# Fitting a minibinder to a Nudix hydrolase domain

The target is a Nudix hydrolase domain-containing protein from Gemmatimonadota: MSHSPFRIQVTRRRKKNRKSQPRAQRETSAGGVVFRRGPDGHVRFLLIRDSYKNWGFPKGHLESNEPPADAARREVTEETGLNELVLHGPIKVIDWYFRFRGKTIHKYCHFFLFESRRGEPVPEEAEGITACVWHPFDEAQQVVSYDNARDVLQQAAEMQQALVQA

The starting design is a 63-residue minibinder: QRIYERWFENFYQSFLLYLKENGIDDPSDYEEVLKEFYLSYGGNPAQFPHFKAFVRRKMEEER

Predicted structure:
Amino acid sequence: MSHSPFRIQVTRRRKKNRKSQPRAQRETSAGGVVFRRGPDGHVRFLLIRDSYKNWGFPKGHLESNEPPADAARREVTEETGLNELVLHGPIKVIDWYFRFRGKTIHKYCHFFLFESRRGEPVPEEAEGITACVWHPFDEAQQVVSYDNARDVLQQAAEMQQALVQA
Amino acid sequence: QRIYERWFENFYQSFLLYLKENGIDDPSDYEEVLKEFYLSYGGNPAQFPHFKAFVRRKMEEER
Repeated sequence: MSHSPFRIQVTRRRKKNRKSQPRAQRETSAGGVVFRRGPDGHVRFLLIRDSYKNWGFPKGHLESNEPPADAARREVTEETGLNELVLHGPIKVIDWYFRFRGKTIHKYCHFFLFESRRGEPVPEEAEGITACVWHPFDEAQQVVSYDNARDVLQQAAEMQQALVQA
Repeated sequence: QRIYERWFENFYQSFLLYLKENGIDDPSDYEEVLKEFYLSYGGNPAQFPHFKAFVRRKMEEER
């Protein structure tokens, strides 16, 4: 298990600095809300349980020059073993500030919506994951441990419903 | 259509952050990067003209 869930990453190409220069280092992560339609026609969302017994979504730091959507896909696969994922788009970015050794760190996490059509999720213990469970939306809202994750799930479900209407 | 507004809004909010993180602050530069951004974030290519129109409307409202 990594000792720091967030690391500073230089994500991009281009343009270096022009505006919006953080005084503190930025740490950027990405993760995925994964849904699956079961044979009964019902949609379920994947929740994972970490080593602190909190329920949420797979996520982790971006690697060097890694786009956030690629990082989200990679982290879902690394933490759950699910490989066949359809990317449907961004849900939300959450951000917060954290002080560490006298520095202010601005943390970001990009969440993306993925559809999984096959494969069984297996919690990756080396990443600190202790369970992977599919829940209908209403149960998932009760199970997630944090309000910001609950908000991400709400928006994910609205996106998923819009896919059906399209 | 109304159903797509939530979806495009999510892309738009991500696009604003993308612009900030890449130091892109001149509106004339936005179109240069918009399509690549949209597709790399999982956008449906067939919907890009509608998303582009959505972004133009949002930026005019912000004015």

The site is a largely hydrophobic surface formed by the target's strands, its loop residue P90 and the neighboring helices. Along binder helix 1, I3 and W7 meet the target helix carrying M159, A162 and L163, while F11 and S14 rest on target P90 and L17 lies across target V93, Y108 and H110. Binder helix 2 contributes Y41, which sits against target P68, P90 and F112.

Every structure and effect on binding here is computed, judged from a predicted interface rather than measured. Each step mutates the baseline, the best design so far, and is compared with it.

## The central patch and its flanks

Step 1 makes I3N+F11M+S40D, and the variant is much less likely to bind, by the model. No reliable pose emerges. In the baseline, I3 lies against target A162 and Q165, F11 covers target G89 and P90, and S40 grazes target A69 and L87. Two hydrophobic side chains change and a charge arrives beside nonpolar surface, so any of the three could be responsible.

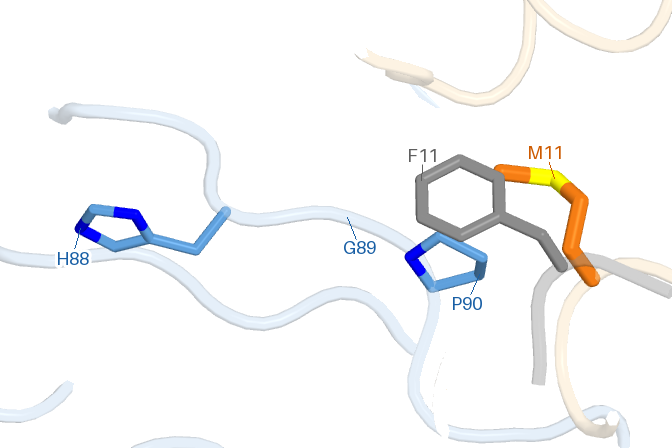
F11M near target H88, G89 and P90, with the old side chain gray, the new one orange and target residues blue. Throughout, dashed lines are the polar contacts of just the one model drawn; the discussion ignores those that don't recur across predictions.

Step 2 makes S40Y+Y41W, which the calculation strongly disfavors. Both mutations enlarge neighboring side chains on helix 2, and the complex has no dependable pose. The space by target P68, A69 and F112 may be too tight for the added bulk, although neither mutation is tested alone.

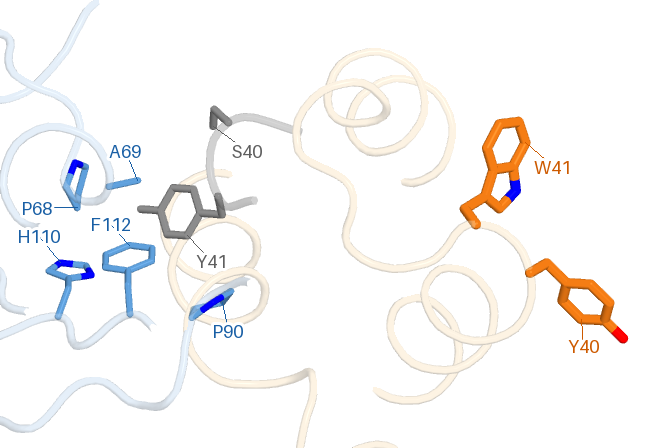
S40Y+Y41W, laid onto the baseline pose, near target P68, A69 and F112.

With N10K+Y41Q in step 3, the model finds binding much less likely and cannot place the binder with confidence. Baseline N10 hydrogen-bonds to the backbone of target I91, a role that a long, charged lysine may fill poorly. Glutamine at 41 also removes an aromatic ring from between the target's prolines and F112.

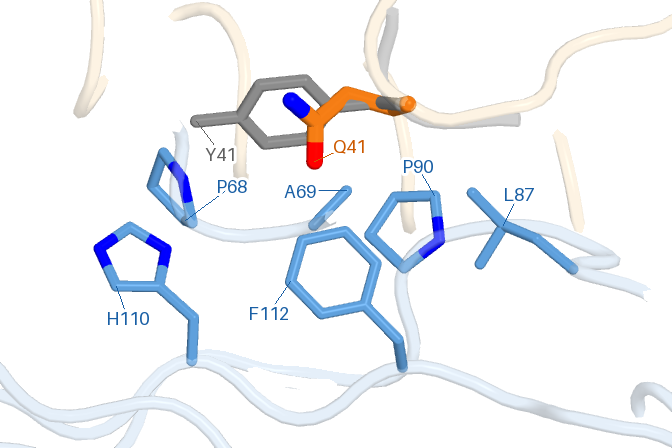
Y41Q, laid onto the baseline pose, near target P68, P90 and F112.

Step 4 makes L17K+E21I and is strongly disfavored by the calculation, with no trustworthy pose. Lysine brings a charge to a position that faced target V93, Y108 and H110. Isoleucine removes an acid that lay just within reach of target R26. Either change could plausibly hurt.

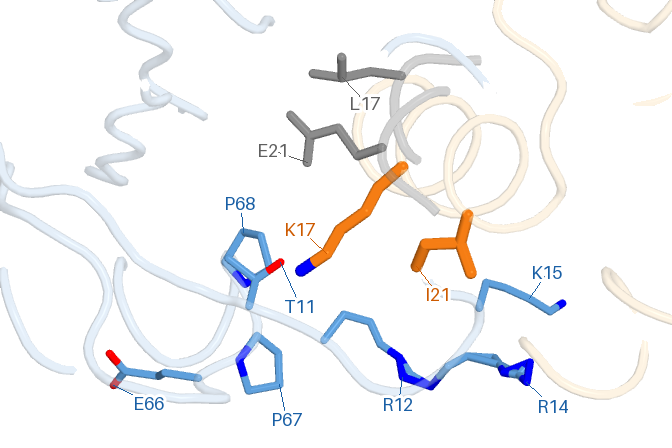
L17K+E21I, laid onto the baseline pose, with target R12, R14, E66 and P67 among the residues drawn.

Step 5 combines F11Y+Y41R, leaving the design much less likely to bind, by the model. The pose is again uncertain. Both aromatic residues that touched target P90 are altered, one gaining a hydroxyl and the other giving way to a positive charge.

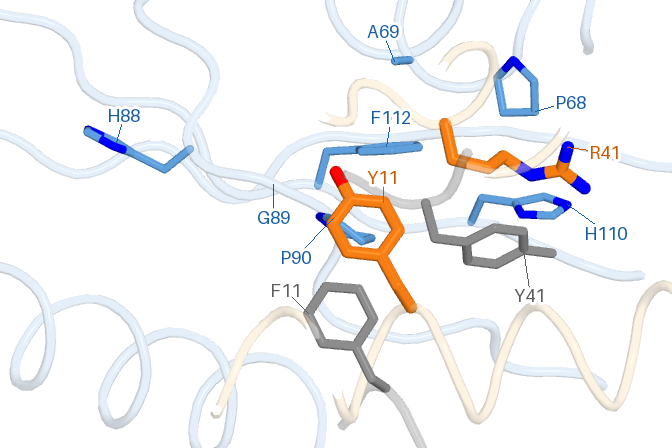
F11Y+Y41R near target P68, G89, P90 and F112.

Step 6 makes F11Y alone, and the calculation strongly disfavors it. One added hydroxyl is enough to leave the pose unresolved. A reasonable inference is that the ring fits closely over target G89 and P90, with no room or hydrogen-bond partner for a polar tip. Since F11Y alone can account for step 5, that step says little about arginine at 41.

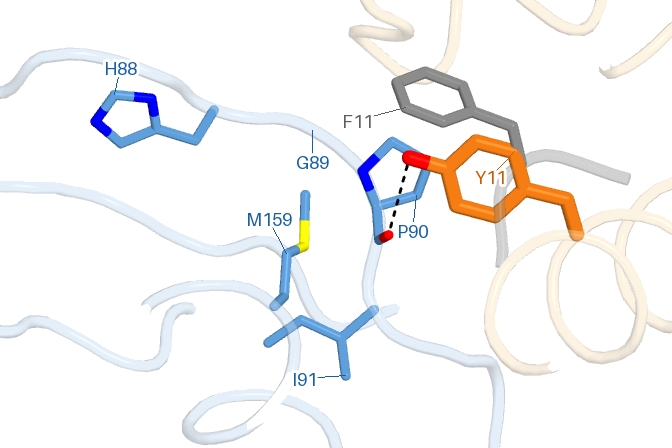
F11Y near target H88, G89 and P90.

Step 7 makes Y12F+L17V+Y41F, and this variant is more likely to bind, by the model. The binder shifts. F41 keeps target P68 and F112 but trades P90 for H110, while the shorter V17 holds target V93 and Y108. Position 12 has no lasting target contact before or after.

Elsewhere, S40 now rests on target P67 and forms a backbone-to-backbone hydrogen bond with A69, and E21 reaches target Y108. In exchange, F11 leaves target G89 and S14 eases off P90. Trimming side chains may let the helices settle more closely, but the credit belongs to the set. All three mutations enter the baseline.

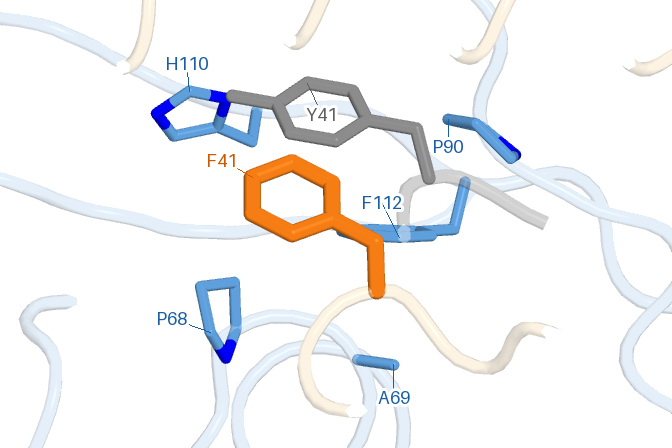
Y41F near target P68, A69, H110 and F112.

Step 8 makes W7F, which is favored by the calculation. In the current baseline, W7 hydrogen-bonds to the backbone of target H88 and contacts H88, M159, A162 and L163. Phenylalanine gives up that bond and A162 but keeps the rest. The pose shifts, and binder R6 gains a salt bridge with target E158. The smaller ring appears to fit well enough to outweigh a lost hydrogen bond, and F7 is carried forward.

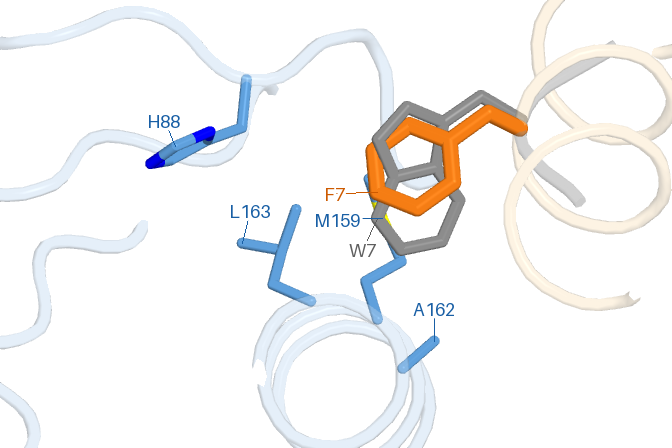
W7F near target H88, M159, A162 and L163, with the old binder laid onto the new pose.

## The rim and the face of helix 1

Step 9 makes E36L, and the design is about as likely to bind as before, by the model. E36 on helix 2 had no consistent partner, whereas leucine touches P5 and I8 near the target's N terminus. These contacts lie outside the main site and seem to add little. The baseline keeps E36.

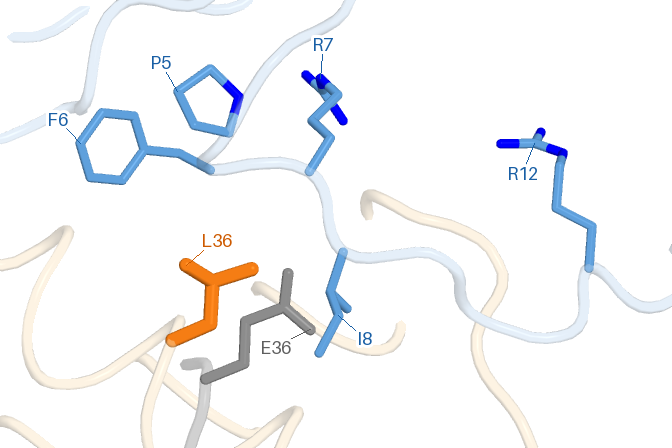
E36L near target P5, F6 and I8.

Step 10 pairs D25E+E36I, which the calculation neither favors nor disfavors. Lengthening the loop's acid loses its contact with target R18, and isoleucine at 36 finds no stable partner. The pose moves somewhere no better or worse, suggesting some tolerance at the rim. Neither mutation is kept.

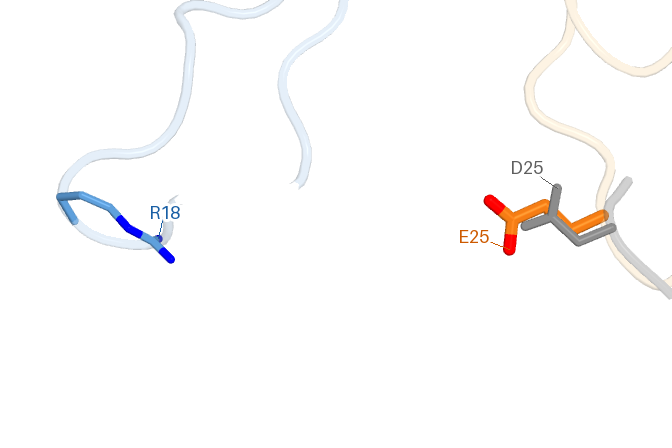
D25E near target R18.

Step 11 makes F7N+V17M+K20W, and the model rates binding much less likely. N7 only brushes target M159, where the ring had covered H88, M159 and L163. M17 contacts target Y108 and H110 but loses V93. W20 lies on target R26 and Y108, where lysine had only skimmed R26.

As the binder shifts, F11 and S14 regain their earlier contacts, but S40 loses target P67 and its bond to A69, and I3 leaves target A166. The new tryptophan contacts evidently do not compensate. Losing the ring at 7 is a plausible cause, though it is not isolated.

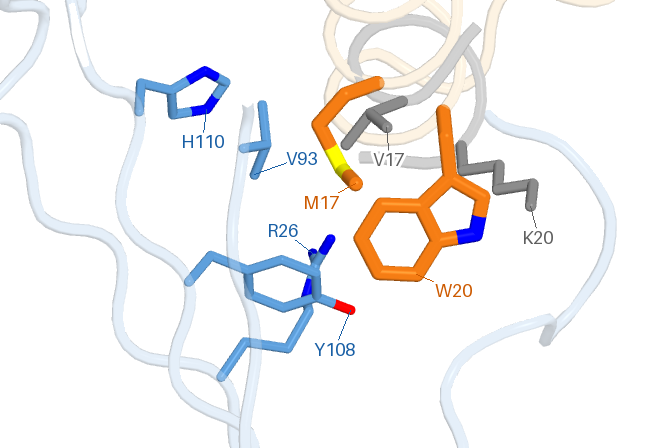
V17M+K20W near target R26, V93, Y108 and H110.

Step 12 makes S14T, which is disfavored by the calculation. Serine hardly reaches target P90, while threonine presses on both P90 and V93. Added contact thus comes with a poorer prediction. The extra methyl may crowd a narrow gap, and β-branched residues are also less comfortable in helices. The baseline keeps S14.

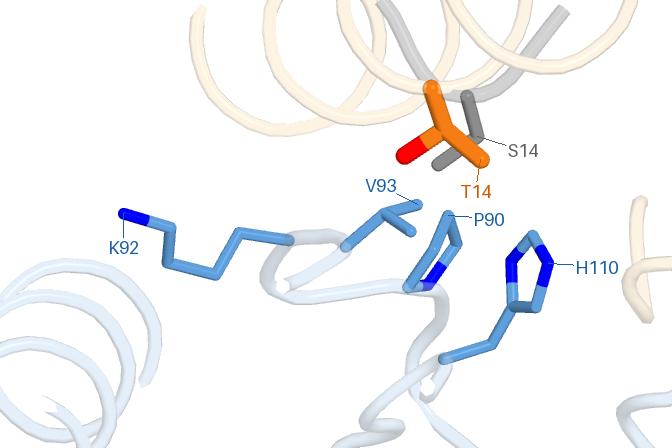
S14T near target P90 and V93.

## The binder loop and neighboring helices

In step 13, V17A+G23D makes the design more likely to bind, by the model. Valine had been touching target V93, Y108 and H110, and alanine keeps only V93. In the loop, glycine had no regular partner, whereas binder D23 forms salt bridges with target R23 and R26. Charge pairing is an attractive explanation, but alanine's small size and preference for helices may also contribute. Both mutations join the baseline.

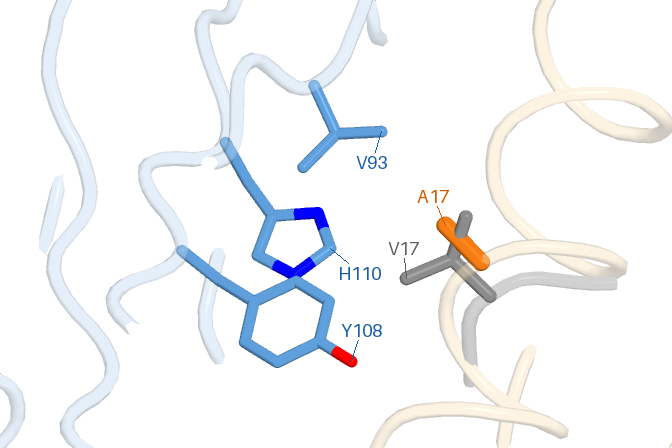
V17A near target V93, Y108 and H110.

Step 14 makes E21R+D23G+D25L, and the calculation strongly disfavors the result, giving no credible pose. In this baseline, E21 hydrogen-bonds with target R26 through a backbone contact, bonds to T28 and H110, and rests on Y108. Binder D23 pairs with target R23 and R26, and D25 with target R14. Removing these acids and adding an arginine probably sets positive charge against an already positive surface.

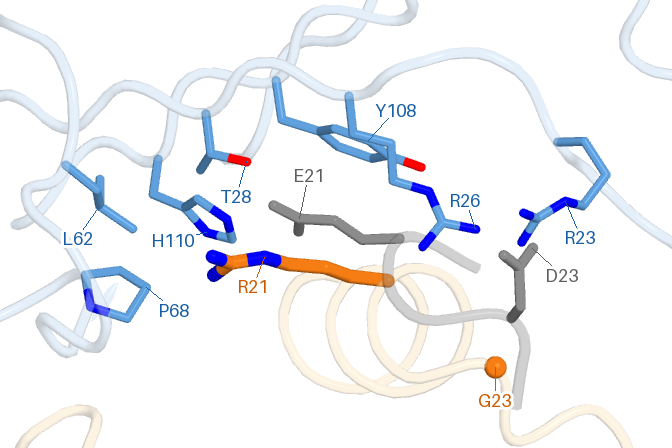
E21R+D23G near target R23, R26, T28, Y108 and H110.

Step 15 makes I3L+D23Q+F41Y, a variant much less likely to bind, by the model. L3 only grazes target A162 and A166, where isoleucine sat firmly on A166. Neutral Q23 loses the salt bridges. Y41 keeps the phenylalanine's contacts and adds target P90, while S14 also meets P90 and K20 pairs with target D95. The lost charge at 23 may matter, but these mutations cannot be separated, and the baseline stands.

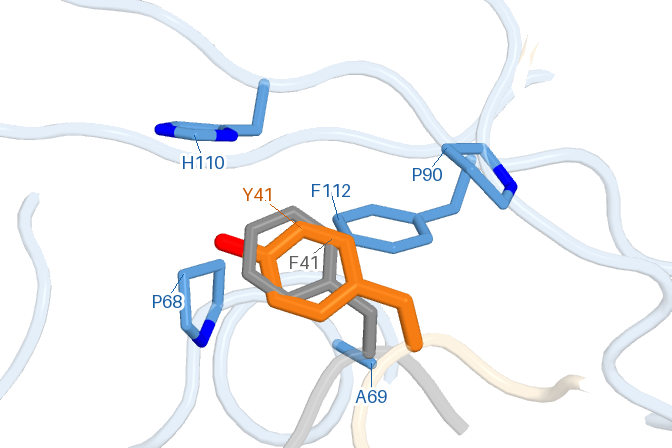
F41Y near target P68, P90, H110 and F112.

## Helix 1 opposite target P90

Step 16 makes S14F, which the calculation strongly disfavors. The ring spreads over target P90, I91, K92, V93, H110 and F112, far beyond the reach of serine. Yet the binder moves, F7 loses target H88, and S40 loses its backbone bond to target A69. The ring seems to act as a wedge, gaining local contact at the expense of the overall fit.

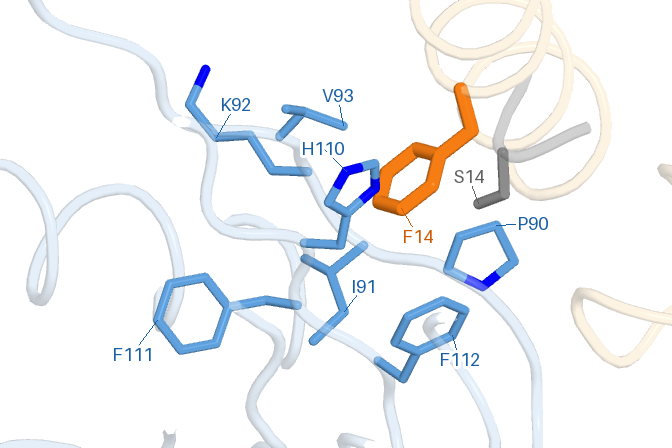
S14F near target P90, V93, H110 and F112.

With S14F+P27L in step 17, the design is much less likely to bind, by the model. F14 makes the same broad contacts and the pose again shifts, this time bringing N10 against target P90. Position 27, on helix 2, stays clear of the target as either residue, and leucine there does not rescue F14.

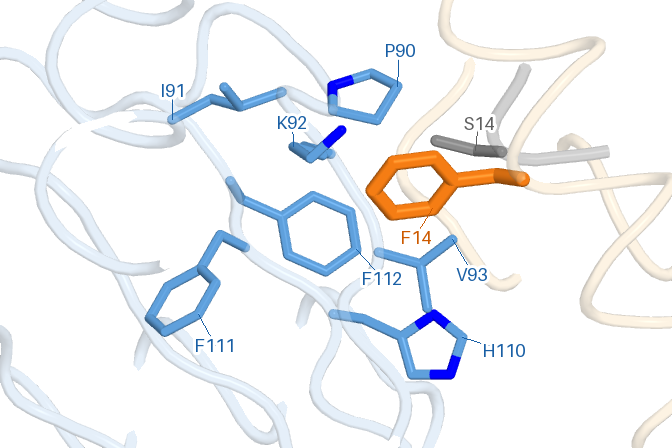
S14F near target P90, I91, V93 and F112.

Step 18 makes S14T+D26G and is disfavored by the calculation. T14 presses on target P90, and A17 loses target V93. Loop position 26 has no persistent contact either way. The result agrees with step 12 and suggests that even a little added bulk at 14 disturbs how helix 1 sits.

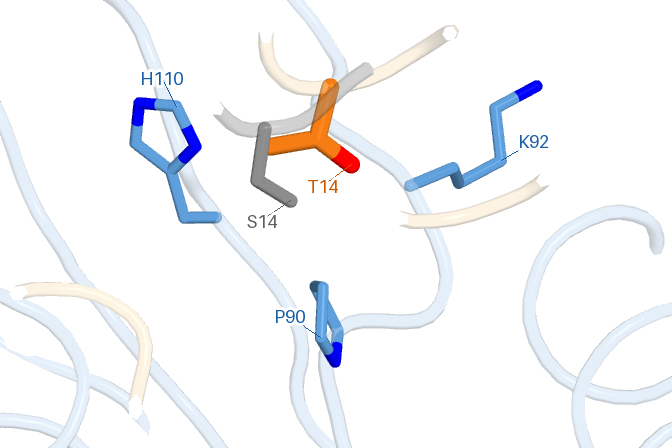
S14T near target P90, K92 and H110.

Step 19 makes F11Y+S14F, and the model finds the variant much less likely to bind. No convincing pose remains. Each mutation was disfavored alone, and together they enlarge both side chains facing target P90 from helix 1. Neither appears to make room for the other.

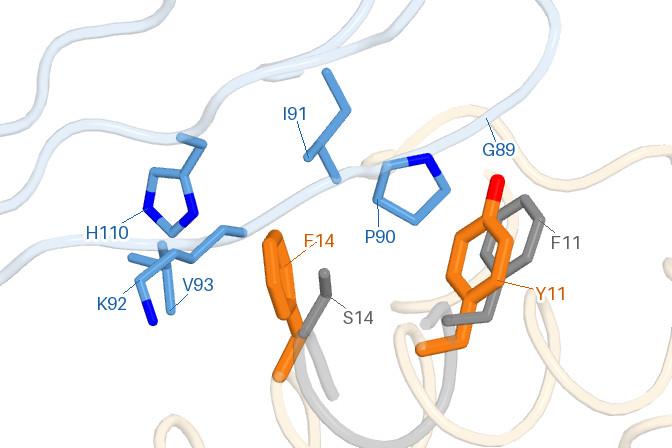
F11Y+S14F near target G89, P90 and V93.

## The interface as a whole

The best design is the baseline set in step 13, which differs from the start by W7F+Y12F+L17A+G23D+Y41F. It has a confidently predicted interface and, by the model, is much more likely to bind than the starting design.

Its sequence is: QRIYERFFENFFQSFLAYLKENDIDDPSDYEEVLKEFYLSFGGNPAQFPHFKAFVRRKMEEER

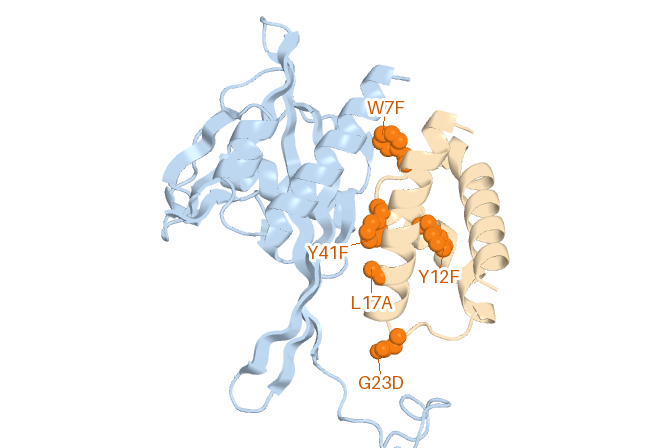
The final complex, with the target pale blue, the binder pale orange and side chains that differ from the start as orange spheres.

The predictions favor phenylalanine at three binder positions: 7 against target H88, M159 and L163, 11 on target P90, and 41 against target P68, H110 and F112. Single mutations support the choices at 7 and 11, while the evidence at 41 comes from combinations. I3 extends this hydrophobic face to target A166, and N10 hydrogen-bonds to the backbone of target P90.

Around these rings, the predictions favor small residues. Serine at 14 is preferred to threonine or phenylalanine. The best design also has alanine at 17, against target V93, and serine at 40, where the backbone bonds to target A69.

At the loop end, they favor acids. Binder E21 bonds to target T28 and H110, and binder D23 and D25 pair with the target's R23, R26 and R14.

The calculations argue against a hydroxyl on ring 11, extra bulk at 14 and, less directly, polar replacements for the rings or removal of the acids. Hydrophobic residues at rim position 36 bring no predicted gain. On this surface, an added contact appears useful only if the rest of the binder stays well seated.